The target was the Thiamine-binding protein domain-containing protein from Glomeromycetes.

Target sequence: MSGTTQNCHVLADFSIIPMGAGTNTTKYIVECQKVLLDSGLNFNLHANGTNLEGNYDQVMCAVRKCIDKMHEMGAPRCDTNIRLNTRTDKSVTMQDSIRVVTDKIAAETNANV

Starting minibinder sequence: SEEDASDQELIDLLARALRQAMKNPGLTEAELRHLWAQTFAFLMNYIKNPEIKARARRDLRQVRRELEAVLARRRARQ

Here is the predicted structure of the unmutated complex.
């Protein structure tokens, strides 16, 4: 195994809660969506956060930029949750990324039974 | 109101994200339809003001018509 995660496929599910700012929550969502649009990565906003796919550095850079944006907007603290799925044993493609997400969700559902 | 203006900006950005995705040749028909449906469901749950929600519905239906036209052109070229 090559030992680096930089080139591995990464699937993230993340959420960022800006704290100490009494502003419109939708403005924070809007600014994060702008960051993600500029990243060129596949992403999807859902009720509990955002799915984001790419290589390790791309994903973590995009999440960092979202956090940076929330601080720029006046939130002095952010509570960030990130769940990462990484693998180093296969080349990453968009189709492989989608299948991995589907398999992960099914495995987690079965574990809760 | 300020919240309504922010909601409208979110609608516009998500519509733009869908239109950007329609230009990505690496996304299949099924994937594009899924993205549209998930975006539509999110907005219908998230937007509370009925007037703004009606705008979201109208705008997303227009994006859906654009999506189906793009997909029809892809099939015609095959």
């Amino acid at each position: 195994m090559s030992g680096t995660t930089q080139n591995c496929h990464v699937l993230a599910d993340f959420s960022i809660i800006p704290m100490g700012a009494g502003t419109n929550t939708t403005k924070y969502i809007v600014e994060c969506q702008k960051v993600l649009l500029d990243s060129g990565l596949n992403f999807n906003l859902h009720a509990n956060g955002t799915n984001l796919e790419g290589n390790y550095d791309q994903v973590m850079c995009a999440v960092r930029k979202c956090i940076d944006k929330m601080h720029e907007m006046g939130a002095p603290r952010c509570d960030t949750n990130i769940r990462l799925n990484t693998r180093t044993d296969k080349s990453v493609t968009m189709q492989d990324s989608i299948r991995v997400v589907t398999d992960k969700i099914a495995a987690e559902t079965n574990a809760n039974v | 109101s300020e919240e309504d203006a922010s909601d409208q900006e979110l609608i516009d950005l998500l519509a733009r994200a869908l239109r950007q995705a329609m230009k990505n040749p690496g996304l299949t028909e099924a994937e594009l339809r899924h993205l549209w449906a998930q975006t539509f469901a999110f907005l219908m749950n998230y937007i509370k003001n009925p007037e703004i929600k009606a705008r979201a519905r109208r705008d997303l239906r227009q994006v859906r018509r654009e999506l189906e036209a793009v997909l029809a052109r892809r099939r015609a070229r095959q």

All structures and changes in binding were computed, not measured.

## Candidate 1: S6A

The mutation S6A, in the binder's first helix, was predicted to strengthen binding. Ser6 had hydrogen-bonded to target Asn24 and rested against Thr26. Alanine gave up the bond but lay against both Thr26 and Lys27, while binder Ala17 and Phe42 gained contact with target Phe43 and Ala47, respectively. Alanine's preference for helices may have outweighed a bond that water could also supply. This candidate became the parent.

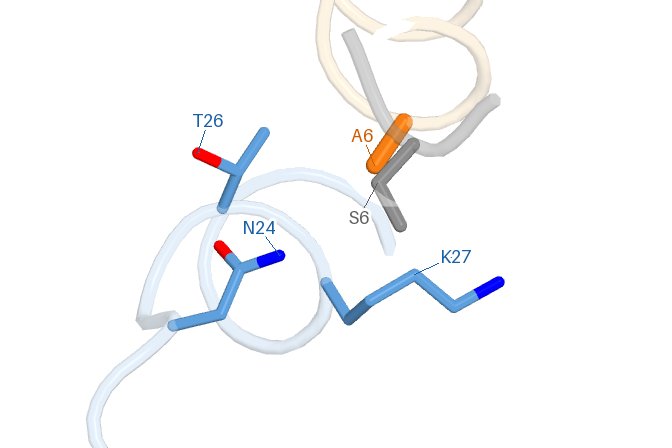
S6A beside target Asn24, Thr26 and Lys27, with the old side chain in gray, the new one in orange and target residues in blue. Dashes in these pictures mark polar contacts in a single prediction; the description keeps to bonds found in a majority of the models.

## Candidate 2: Y46G

With the parent as the baseline, Y46G in the second helix sharply lowered predicted affinity. Tyr46 had hydrogen-bonded to target Thr26 and leaned on both Thr26 and Ile29. With glycine, no reliable bound structure emerged. Removing the ring and hydroxyl probably cost an anchor, and glycine may also have loosened the helix.

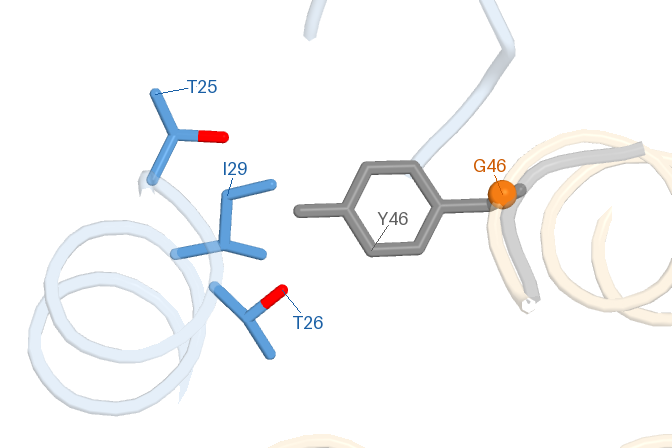
Y46G laid onto the parent's pose, with target Thr25, Thr26 and Ile29.

## Candidate 3: L14F

The computed binding outcome for L14F, compared with the parent, was a large loss. Leu14, in the first helix, had fitted against target Gln33 and Leu45, whereas the mutant could not be placed with confidence. Phenylalanine is also hydrophobic, so its larger, more rigid shape was the likely difficulty.

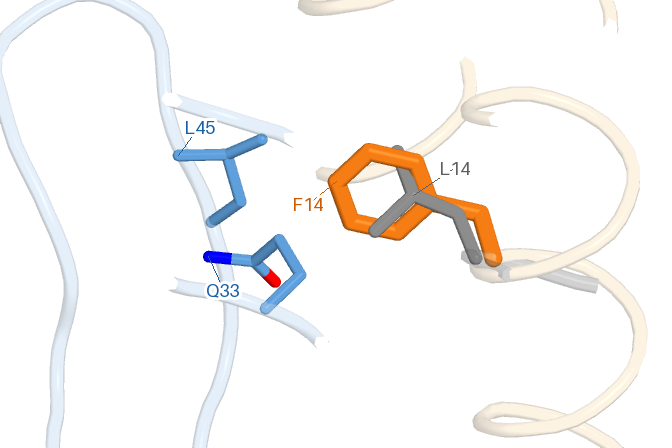
L14F laid onto the parent's pose, with target Gln33 and Leu45.

## Candidate 4: E9F

In the E9F candidate, predicted recognition of the target was far poorer than in the parent. From the first helix, Glu9 had touched target Val30 and formed a salt bridge with Lys34, despite the like charge of target Glu31 nearby. The mutant's binding mode was uncertain, but the salt bridge seemed to matter more than any relief from repulsion.

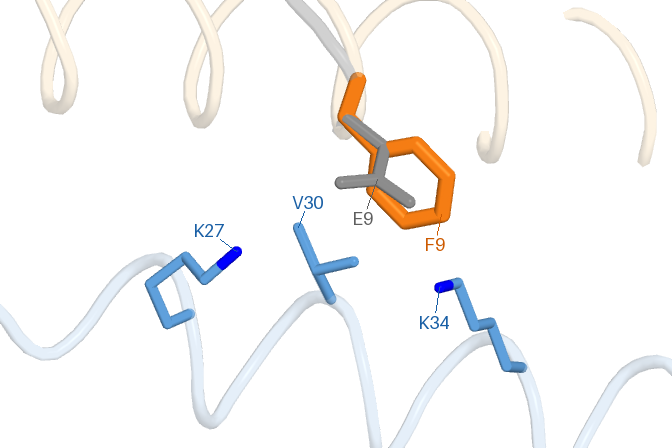
E9F laid onto the parent's pose, with target Lys27, Val30 and Lys34.

## Candidate 5: Q38N

Q38N, in the binder's second helix, was predicted to weaken binding. Gln38 had hydrogen-bonded to target Asn44 and lain against His46. Asparagine still touched Asn44 but lost both interactions, and binder Phe42 parted from target Ala47. The same amide on a shorter side chain apparently lacked the reach.

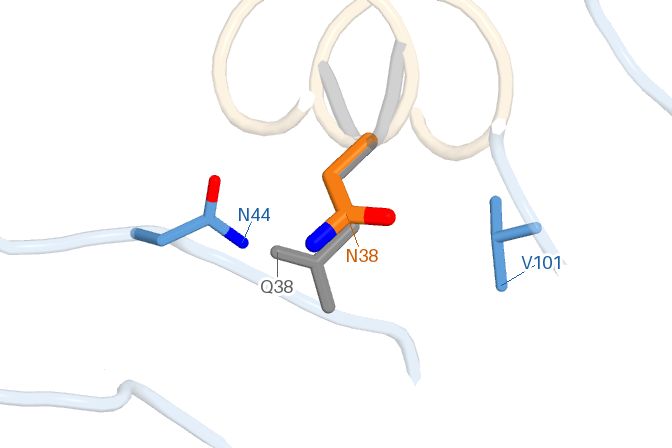
Q38N, with the parent laid onto the new pose, near target Asn44 and Val101.

## Candidate 6: E3K

Relative to the parent, E3K lowered predicted affinity. Glu3, near the start of the first helix, had only grazed target Asn24, and the mutant had no dependable placement, so contacts did not explain the result. One possibility is that lysine suited the partial positive charge at the helix's amino end less well than glutamate.

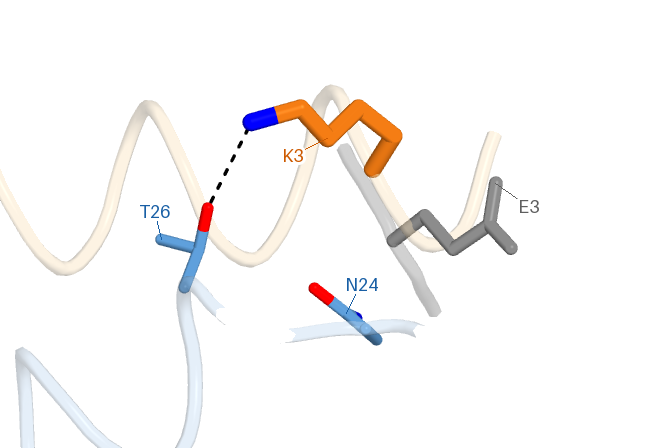
E3K near target Asn24 and Thr26.

## Candidate 7: H34L

For H34L, the modelled outcome against the parent was a loss of binding. His34, in the second helix, had made no persistent contact with the target. Leucine reached target Ile98 and Val101, but binder Gln38 lost touch with target His46. The new hydrophobic contacts may have come at the expense of the neighbouring fit.

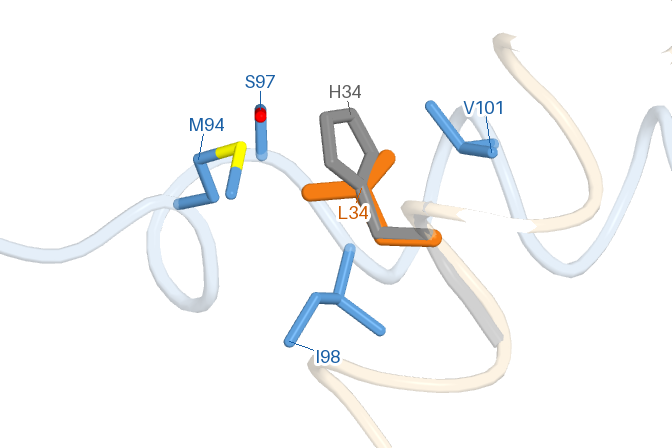
H34L, with the parent laid onto the new pose, near target Met94, Ser97, Ile98 and Val101.

## Candidate 8: F42N

With F42N, computed recognition of the target fell far below the parent's. Phe42, in the second helix, had covered target Leu45, His46 and Ala47, where a strand runs into a loop. The mutant yielded no convincing complex. A small polar amide presumably could not replace the broad nonpolar face of the ring.

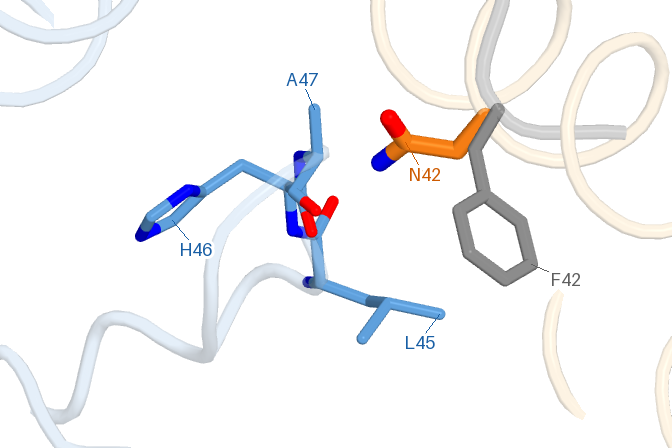
F42N beside target Leu45, His46 and Ala47.

## Candidate 9: E9W

Introducing E9W into the binder greatly weakened predicted binding. Tryptophan could not reproduce the salt bridge from Glu9 to target Lys34, and the bound arrangement was unresolved. As with phenylalanine, the nearby target Val30 seemed too little reward for placing a large ring among charged residues.

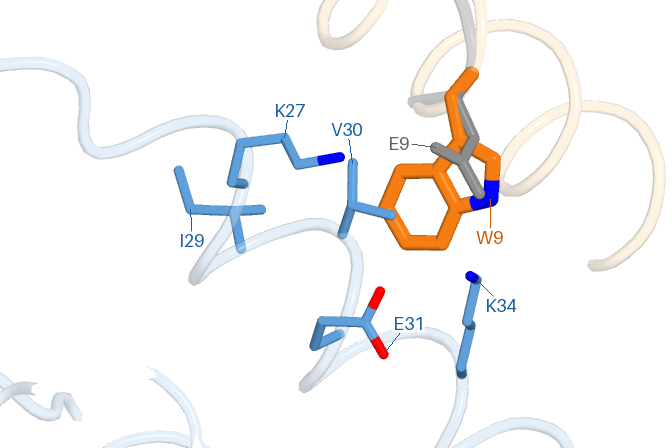
E9W laid onto the parent's pose, with target Lys27, Ile29, Val30, Glu31 and Lys34.

## Candidate 10: L35Q

Against the parent, L35Q raised predicted affinity by a wide margin. Leu35, in the second helix, had rested on target Asn44, a polar strand residue. Glutamine kept that contact and added a hydrogen bond to target Asn42, while binder Gln38 gained one to target Asn51. An amide, able to donate and accept hydrogen bonds, appeared to match this asparagine-rich surface better than a hydrocarbon. S6A+L35Q became the parent.

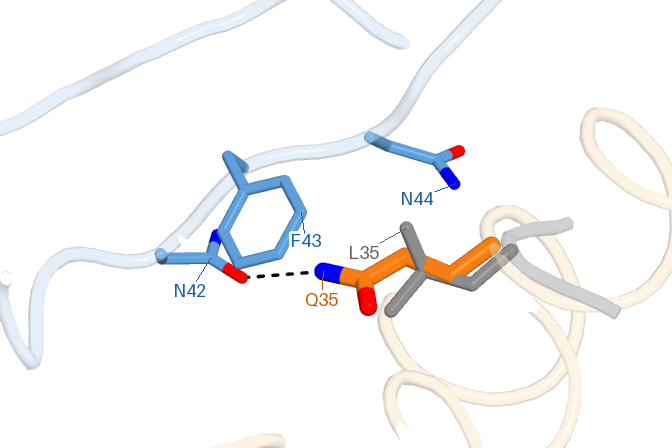
L35Q beside target Asn42, Phe43 and Asn44.

## Candidate 11: A17F

The predicted result of A17F, compared with the new parent, was a large loss of binding. Ala17, in the first helix, had sat against target Phe43, and the mutant found no well-defined position on the target. Where a methyl group already made contact, there was probably no room for a ring.

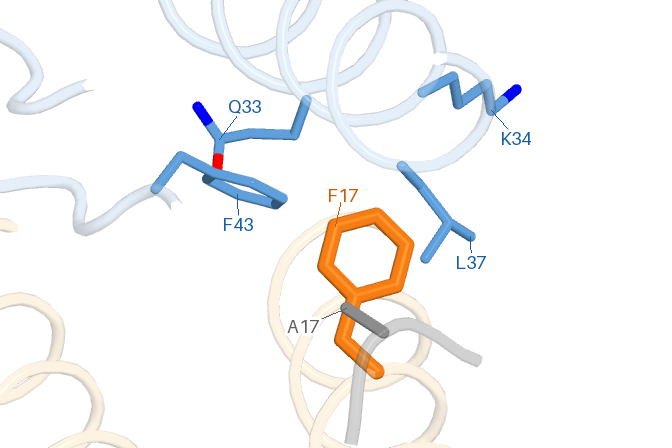
A17F beside target Gln33, Lys34, Leu37 and Phe43.

## Candidate 12: L14Y

In the L14Y candidate, modelled recognition was much poorer than in the parent. No trustworthy arrangement replaced the fit of Leu14 against target Gln33 and Leu45. Tyrosine offered a hydroxyl that might have paired with Gln33, yet it fared like phenylalanine, again suggesting a space unsuited to aromatic rings.

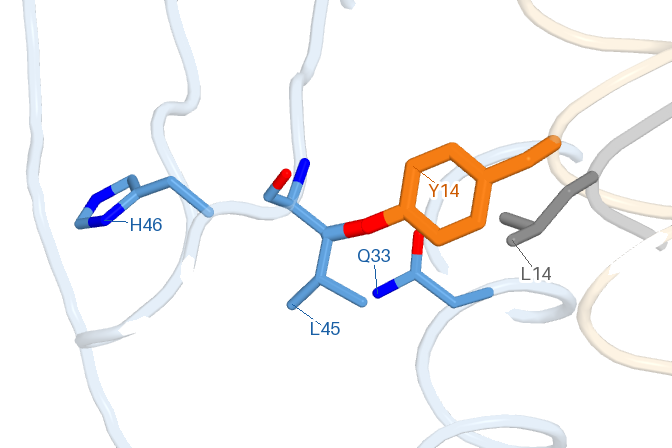
L14Y beside target Gln33, Leu45 and His46.

## Candidate 13: D7W

D7W, in the binder's first helix, left predicted binding about as it was. In the parent, Asp7 only brushed target Thr26, whereas tryptophan settled against it. Binder Leu10 and Leu13 also reached target Gln33, and Tyr46 hydrogen-bonded to the backbone of target Ala47. However, binder Gln38 lost its packing against target Asn44, as did Phe42 against target His46 and Ala47. These changes seemed to cancel, and the mutation was not kept.

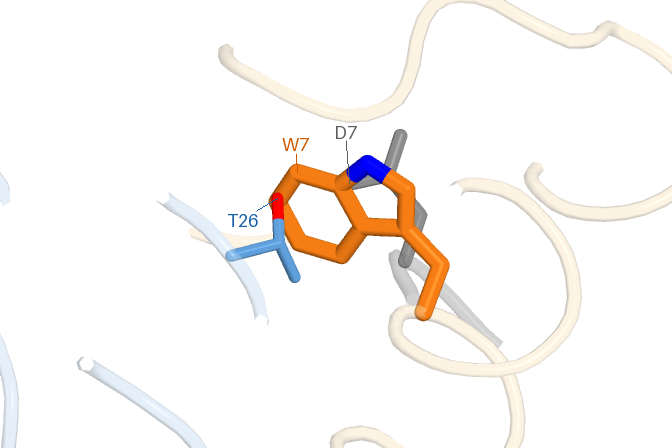
D7W beside target Thr26.

## Candidate 14: E31D

E31D kept computed affinity near the parent's baseline. Binder Glu31, in the second helix, had touched target Ile98 while lying close to the like charge of target Glu53. The shorter aspartate made no lasting contact, perhaps trading a little packing for less repulsion. The parent was retained.

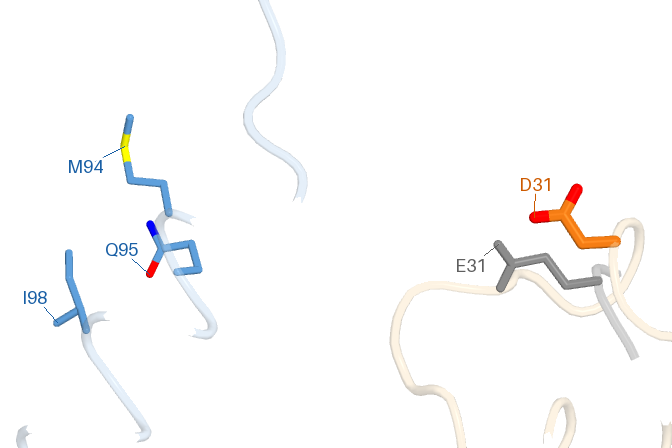
E31D near target Met94, Gln95 and Ile98.

## Candidate 15: E31Y

The binding outcome predicted for E31Y was a heavy loss relative to the parent. Tyrosine kept the contact with target Ile98, added Met94 and Gln95, and hydrogen-bonded to Asn42. The backbone of binder Thr28 also bonded to target Gln95, and binder His34 met Ile98. Yet the hydrogen bonds from binder Gln35, Gln38 and Thr39 to target Asn42, Asn51 and Asn44, respectively, disappeared. The ring seemed to win its contacts by disrupting a more valuable polar network.

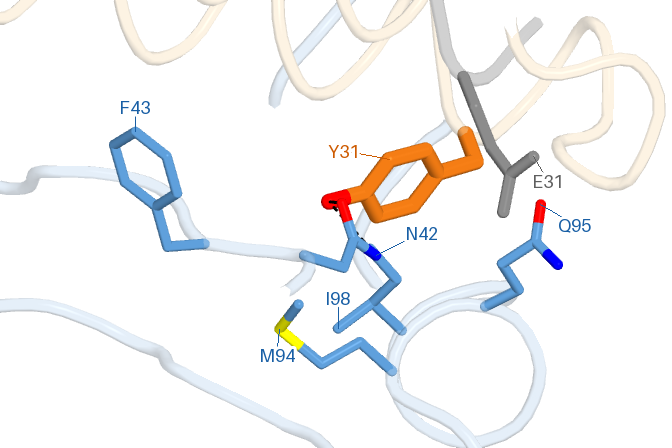
E31Y among target Asn42, Phe43, Met94, Gln95 and Ile98.

## Candidate 16: E31F

The E31F candidate was predicted to recognize the target far less well than the parent. Like tyrosine, phenylalanine lay against target Asn42, Met94, Gln95 and Ile98, and binder Thr28 and His34 gained contacts. Binder Gln35 again lost its bond to target Asn42, while Gln38 lost both its bond and its packing with target Asn44. Since phenylalanine has no hydroxyl, ring bulk was the likelier cause in both candidates.

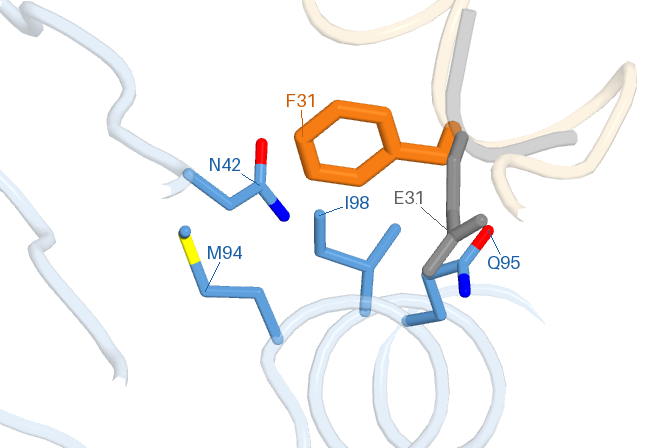
E31F among target Asn42, Met94, Gln95 and Ile98.

## Candidate 17: L13V

L13V, in the binder's first helix, strengthened predicted binding. Leu13 had touched target Val30 and Lys34. Valine kept Val30 and exchanged Lys34 for Gln33, while binder Arg16 came to rest on target Leu37. The smaller hydrophobic side chain may have let the binder and target helices nest more comfortably. S6A+L13V+L35Q became the parent.

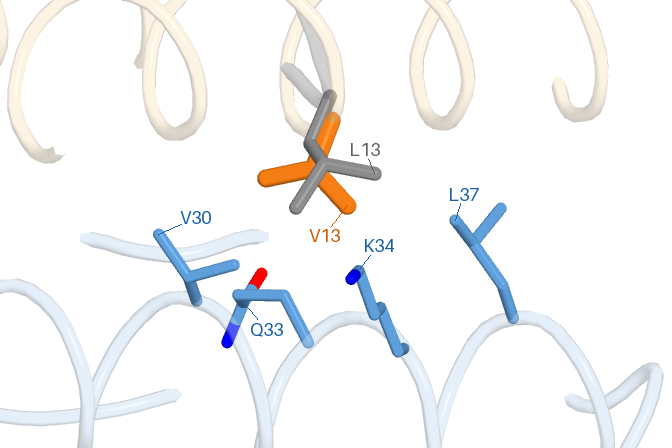
L13V beside target Val30, Gln33, Lys34 and Leu37.

## Candidate 18: L14D

With that parent as the baseline, L14D steeply lowered expected affinity. Aspartate hydrogen-bonded to target Gln33 but gave up leucine's packing against Gln33 and Leu45. Binder Val13 also left target Val30, and binder Gln20 lost its bond to the backbone of target Leu37. The new bond probably could not repay the lost packing and the cost of partly burying a charge. Leucine was retained.

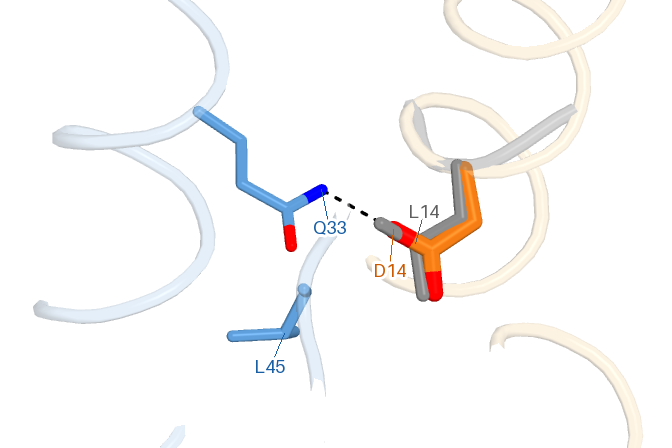
L14D, with the parent laid onto the new pose, beside target Gln33 and Leu45.

## What the predictions favored

The best design was S6A+L13V+L35Q, which had a confidently modelled interface and was predicted to bind far better than the start.

Final sequence: SEEDAADQELIDVLARALRQAMKNPGLTEAELRHQWAQTFAFLMNYIKNPEIKARARRDLRQVRRELEAVLARRRARQ

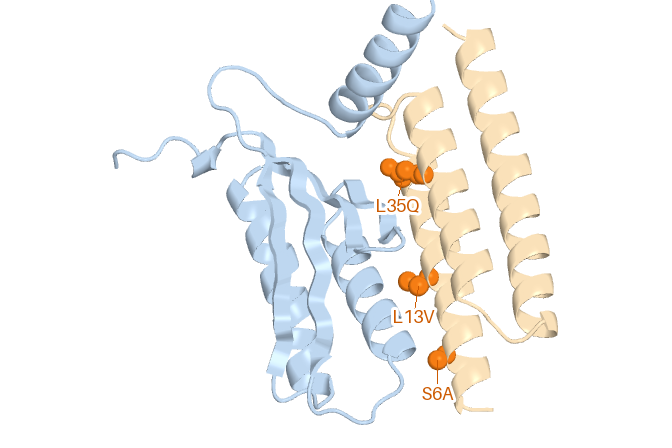
The whole final complex, with the target in pale blue, the binder in pale orange and the side chains changed by S6A+L13V+L35Q as orange spheres.

Along the target helix from Thr26 to Leu37, the predictions favored compact aliphatic side chains on the binder's first helix: alanine over serine at position 6, and valine over leucine at 13. Leu14, spanning target Gln33 and Leu45, was preferred to both aromatic residues and to aspartate, and Ala17 was better left small against target Phe43. Binder Glu9, which formed salt bridges with target Lys27 and Lys34 in the final model, was strongly preferred to a hydrophobic ring.

On the binder's second helix, the predictions favored glutamines at 35 and 38, which together with Thr39 hydrogen-bonded to target Asn42 and Asn44. Aromatic residues suited the positions further along, with Phe42 over target Leu45, His46 and Ala47, and Tyr46 against target Thr26 and Ile29.

The changes to avoid in the binder were aromatic rings at 9, 14, 17 and 31, aspartate at 14, lysine at 3, leucine at 34, and shorter side chains at 38, 42 and 46. Tryptophan at 7 and aspartate at 31 were tolerated without benefit. Overall, the predictions favored a close fit against the target's helix and intact hydrogen bonds to its strand over extra contacts made at their expense.